Client: The target is the BFN domain-containing protein from Propionibacteriaceae.

Target sequence: MIELDVVGVRIEKNTNTPMLLLRDPDTGRCLPIWIGAAEASAIVNALEGVIPSRPLTHDLMAELLSTLGHTELSGHITSTLDGVFHAELTVDGQTIEARPSDVVALSLRCGFKVTCSGELMAQVGVEMFEQNEDEVKRFRSFLDTVSPDDFEQ

Starting minibinder: DEIDKLLEENPDLTPAQKAFLKFLKRVEEEAKKNPPKPPKDGQAPPPGGGPPRLKFKDKDGNPRSLLVGASPESIEQFLEMLKEVLKQ

Consultant: All structures and binding effects here are computational predictions, not experimental measurements.

Client: What happens when the binder takes glutamate 80 to glutamine and glutamate 84 to leucine?

Consultant: The pair is predicted to be neutral, so the start remains the incumbent. In the binder's third helix, position 80 still grazes the target's Gln131 and position 84 still rests against its Val136. Neither charge seems essential.

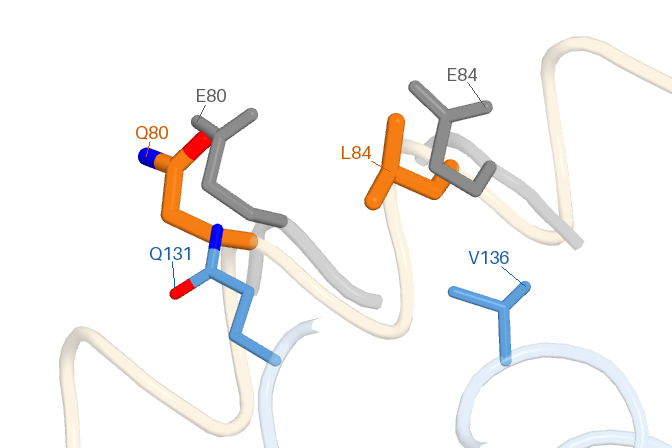
Glutamate 80 to glutamine and glutamate 84 to leucine near Gln131 and Val136, with old side chains gray, new ones orange and target residues blue. Throughout, dashed lines are the polar contacts of just the one model drawn; the discussion ignores those that don't recur across predictions.

Client: And proline 51 to tyrosine with serine 65 to alanine?

Consultant: Predicted affinity is higher, and both mutations carry forward. In the binder's loop, Tyr51 keeps proline's contact with the target's Trp34 and also reaches its Glu12. Ala65, in the second strand, preserves backbone pairing with the target's Glu127. The larger ring may cover more surface, though neither mutation is tested alone.

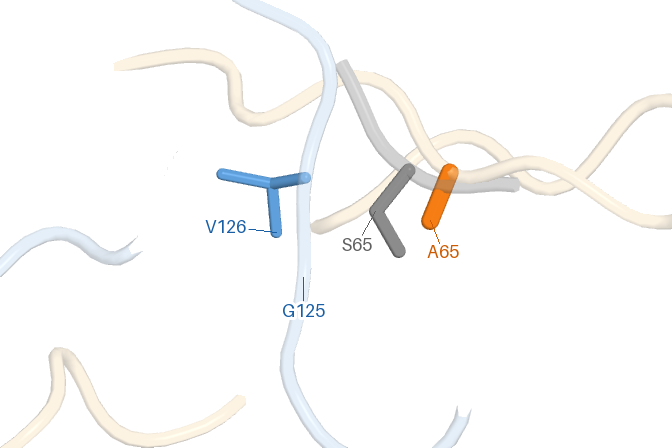
Serine 65 to alanine, with the target's Gly125 and Val126.

Client: What about alanine 19 to valine, proline 38 to asparagine and lysine 57 to leucine?

Consultant: That design ranks far lower, with no reliable binding arrangement. The incumbent's Ala19, in the second helix, nestles against the target's Pro148 and Phe151, where branched valine might not fit. Binder residues Pro38 and Lys57 had only marginal contacts, but cannot be ruled out.

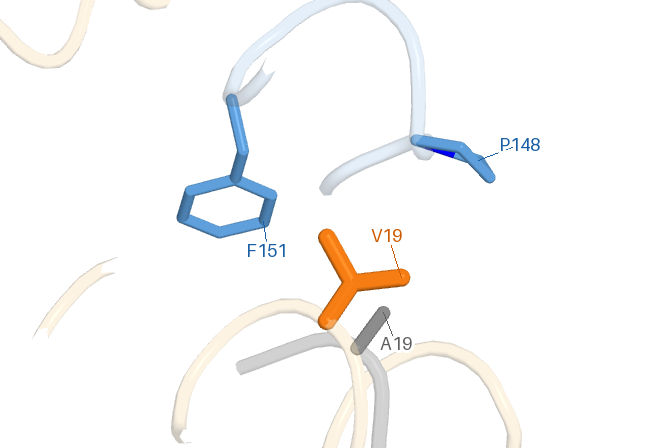
Alanine 19 to valine, beside the target's Pro148 and Phe151.

Client: How do alanine 65 to valine and leucine 66 to glutamine fare?

Consultant: They are predicted to be strongly deleterious, and the binder's placement becomes uncertain. Its Leu66 had lain against the target's Glu127, Phe129 and Phe142, a largely oily patch that probably suits glutamine poorly. Valine could also crowd the strand pairing.

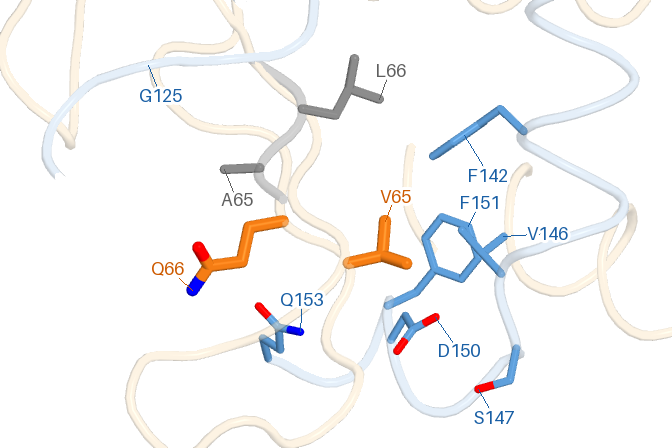
Alanine 65 to valine and leucine 66 to glutamine, overlaid on the earlier pose near the target's Gly125, Phe142 and Phe151.

Client: Suppose we take arginine 64 to aspartate and glutamate 80 to valine?

Consultant: Predicted affinity is much lower. The binder's Arg64 formed a salt bridge with the target's Glu127 and a hydrogen bond to its Thr27 backbone, despite lying near its positive Arg29. Aspartate pairs with Arg29 instead, but loses both links and puts negative charge beside Glu127, apparently a poor trade. Position 80 still only brushes the target's Gln131.

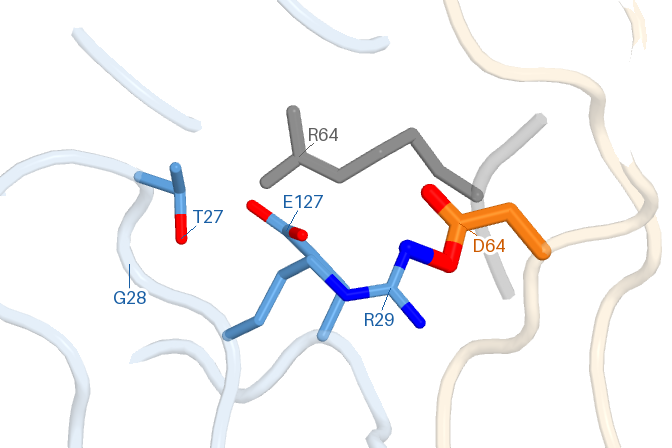
Arginine 64 to aspartate, among the target's Thr27, Arg29 and Glu127.

Client: What comes of glycine 49 to serine, phenylalanine 56 to tyrosine and glutamine 77 to methionine?

Consultant: This design ranks higher and becomes the incumbent. Tyr56, in the binder's first strand, retains the ring's contacts, including the target's Phe142 and Val146, while adding a hydrogen bond to its Glu127 and contact with Thr145. The binder's Met77 trades a hydrogen bond to the target's Phe129 backbone for packing along Phe129, Glu130 and Gln131. Either could help; Ser49 makes no lasting contact.

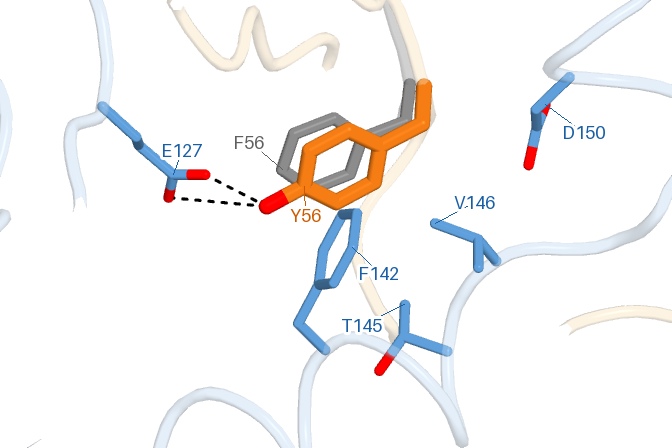
Phenylalanine 56 to tyrosine, with the target's Glu127, Phe142, Thr145 and Val146.

Client: And leucine 66 to histidine, proline 72 to tryptophan and valine 85 to leucine?

Consultant: Affinity is predicted to be far lower. The binder's Trp72 reaches a new target patch including Met19 and Pro32, and its Leu85 keeps valine's contact with the target's Arg140. His66 adds a hydrogen bond to the target's Glu127 backbone, but places a polar ring against two phenylalanines. That mismatch may matter, as may the second helix losing contacts with the target's Phe142, Val146 and Pro148.

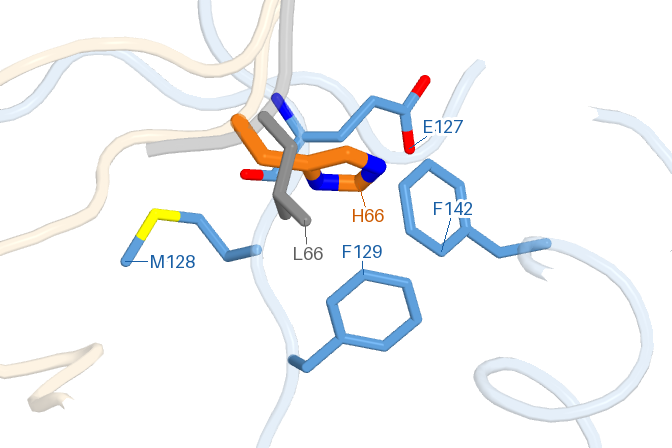
Leucine 66 to histidine, beside the target's Glu127, Phe129 and Phe142.

Client: What about lysine 55 to proline, methionine 77 to leucine and phenylalanine 78 to glutamine?

Consultant: Together they are predicted to be deleterious. The binder's Phe78 sat against the target's Phe129 and Phe139, which glutamine hardly reaches. Of methionine's partners, Leu77 keeps only Gln131. Proline, which lacks a backbone NH, loses position 55's hydrogen bond to the target's Gln153. Any of these losses could contribute.

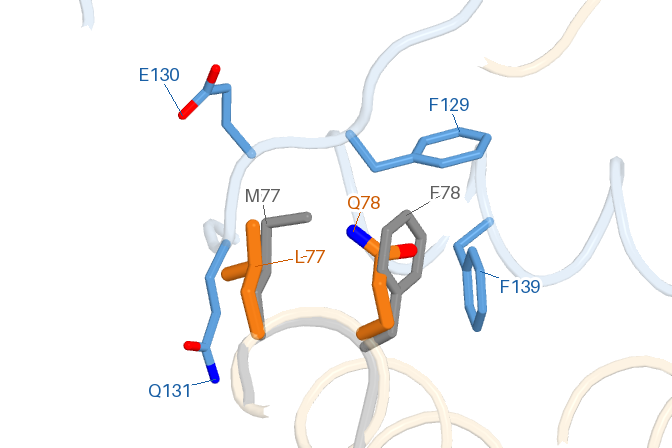
Methionine 77 to leucine and phenylalanine 78 to glutamine, near the target's Phe129, Gln131 and Phe139.

Client: How about tyrosine 51 to phenylalanine with arginine 64 to methionine?

Consultant: The design ranks lower. In the incumbent, Tyr51 hydrogen-bonds to the target's Glu12, which phenylalanine cannot do. Met64 still touches the target's Glu127, but lacks the salt bridge and the bond to Thr27. Packing alone seems an incomplete substitute.

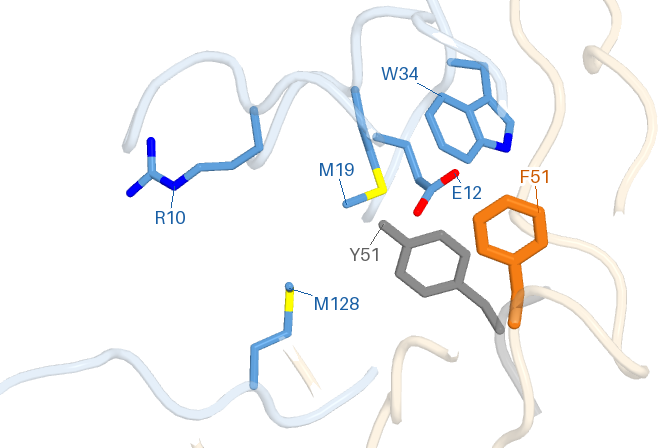
Tyrosine 51 to phenylalanine, with the target's Glu12, Met19 and Trp34.

Client: And arginine 64 to leucine with leucine 67 to isoleucine?

Consultant: Predicted affinity is much lower. The binder's Leu64 leans on the target's Arg29 and loses arginine's polar links. Its Ile67 keeps the target's Pro32 and Val126, but loses Met128 and backbone pairing with Glu127. Branching near the backbone may disturb this strand.

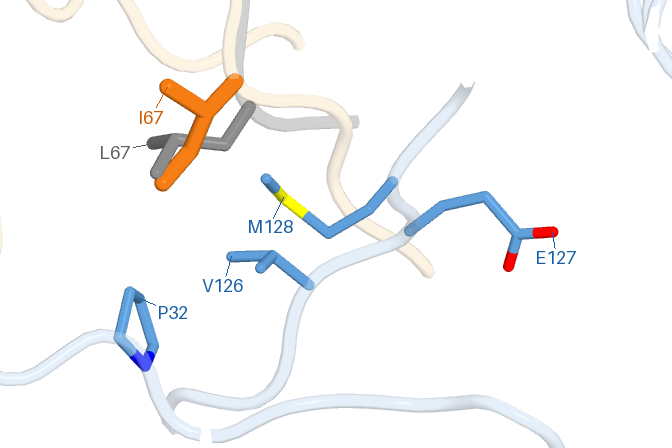
Leucine 67 to isoleucine, near the target's Val126, Glu127 and Met128.

Client: What follows from leucine 54 to asparagine, serine 71 to threonine and glutamate 84 to tyrosine?

Consultant: The set is predicted to be highly deleterious, leaving no dependable model of the complex. The binder's Leu54 had rested on the target's Phe142 and Phe151, unlikely partners for polar asparagine. Changing Ser71, which hydrogen-bonded to the target's Glu12, or adding bulk beside its Val136 could also matter.

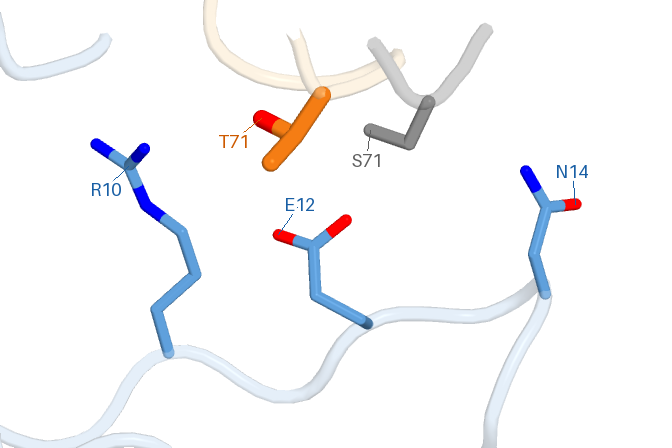
Serine 71 to threonine, overlaid on the earlier pose near the target's Arg10, Glu12 and Asn14.

Client: What about phenylalanine 23 to tyrosine and serine 74 to asparagine?

Consultant: Predicted affinity is higher, making this the incumbent. The binder's Tyr23 meets the target's Phe151 as phenylalanine did, and its Asn74 just reaches the target's Arg10, where serine had no steady contact. Ser71 loses its bond to the target's Glu12. These contacts do not explain the gain.

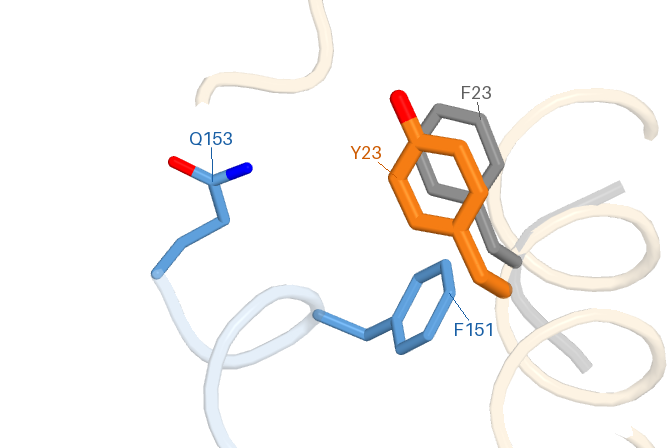
Phenylalanine 23 to tyrosine, beside the target's Phe151 and Gln153.

Client: And proline 15 to leucine, glycine 42 to phenylalanine and alanine 44 to phenylalanine?

Consultant: That combination ranks lower. Both rings find new target contacts, but position 42 loses backbone pairing with the target's Trp34, and the binder's Asp41 loses its salt bridge to the target's Arg99. Leu15 also loosens proline's contact with the target's Pro148. The bulk may unseat a loop that binds largely through its backbone.

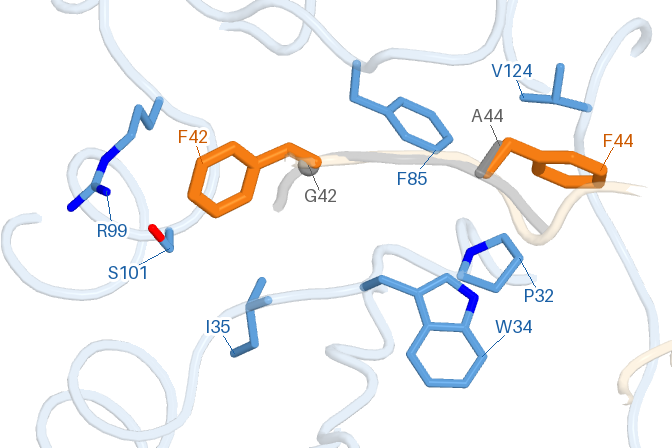
Glycine 42 and alanine 44 to phenylalanine, among the target's Trp34, Phe85 and Arg99.

Client: How do alanine 44 to valine and leucine 67 to valine compare?

Consultant: They are predicted to be strongly deleterious. The binder's Val44 keeps the target's Gly83 and Phe85 and adds Thr80, while its Val67 retains leucine's partners. The contacts give no clear reason, though tight space at 44 or branching at 67 would fit the earlier designs.

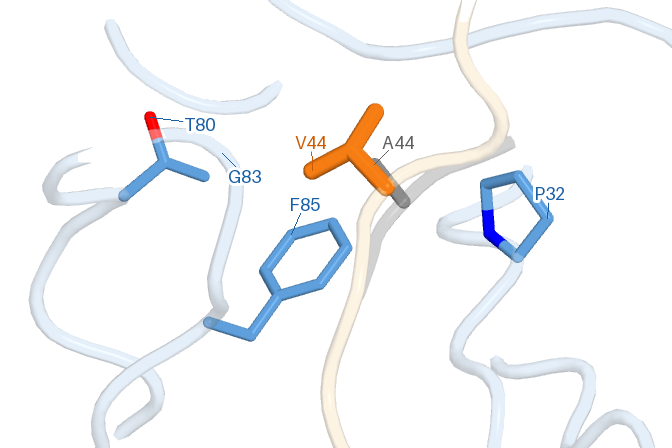
Alanine 44 to valine, with the target's Thr80, Gly83 and Phe85.

Client: What about lysine 55 to arginine and leucine 82 to methionine?

Consultant: Predicted affinity is lower. The binder's Arg55, like lysine, only skims the target's Asp150, while its Met82 meets the target's Phe139 and Leu143 more fully than leucine did. The contacts leave this drop unexplained.

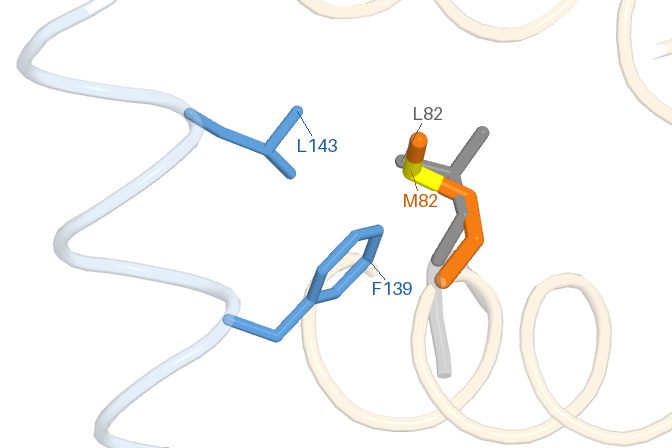
Leucine 82 to methionine, beside the target's Phe139 and Leu143.

Client: And leucine 66 to alanine, glutamate 73 to tryptophan and glutamine 88 to serine?

Consultant: This ranks far lower. The binder's Ala66 keeps the target's Phe142 but no longer reaches Glu127 or Phe129, probably leaving a gap, and the second helix again loses contacts. Trp73 adds the target's Asn14 to its Lys13 contact, and Ser88 preserves a hydrogen bond to the target's Arg140.

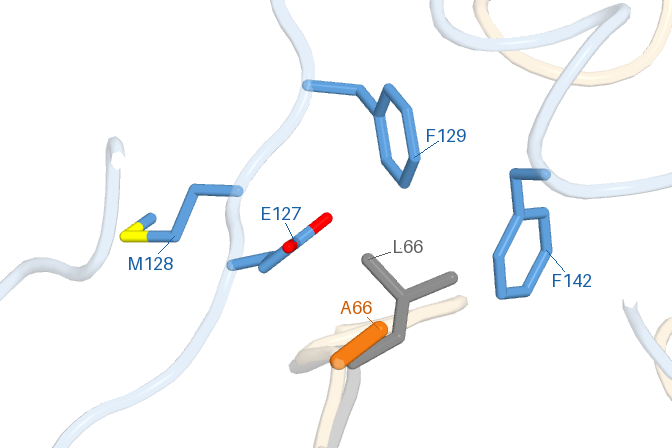
Leucine 66 to alanine, near the target's Glu127, Phe129 and Phe142.

Client: Which design is best overall?

Consultant: The one carrying Tyr23, Ser49, Tyr51, Tyr56, Ala65, Asn74 and Met77. It ranks far higher than the start, with a confidently predicted interface.

Its sequence: DEIDKLLEENPDLTPAQKAFLKYLKRVEEEAKKNPPKPPKDGQAPPPGSGYPRLKYKDKDGNPRALLVGASPENIEMFLEMLKEVLKQ

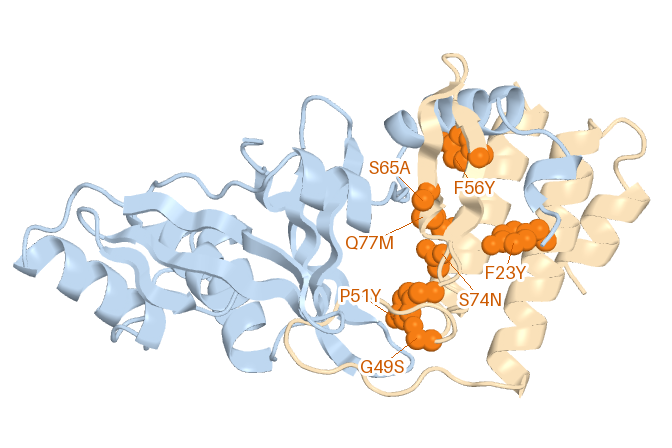
The final complex, target pale blue and binder pale orange, with side chains that differ from the start as orange spheres.

Client: What does this target want from a binder?

Consultant: The predictions favor hydrophobic cover for the target's Phe129, Phe139, Phe142 and Phe151, supplied by the binder's Phe20, Tyr23, Leu54, Leu66, Met77, Phe78 and Met81. Around the target's Glu127, they favor backbone pairing from the binder's Ala65 and Leu67, a salt bridge from Arg64 and a hydrogen bond from Tyr56. The binder's Tyr51 similarly suits the target's Glu12, while small residues at binder positions 42 and 44 let the loop pair with the target's Trp34, Gly83 and Phe85.

Since mutations came in groups, the cautions are inferences: avoid polar residues at binder positions 54, 66 and 78, shrinking Leu66, replacing Arg64, beta-branching at 67, and enlarging 19, 42 or 44. Added contacts alone do not ensure higher predicted affinity.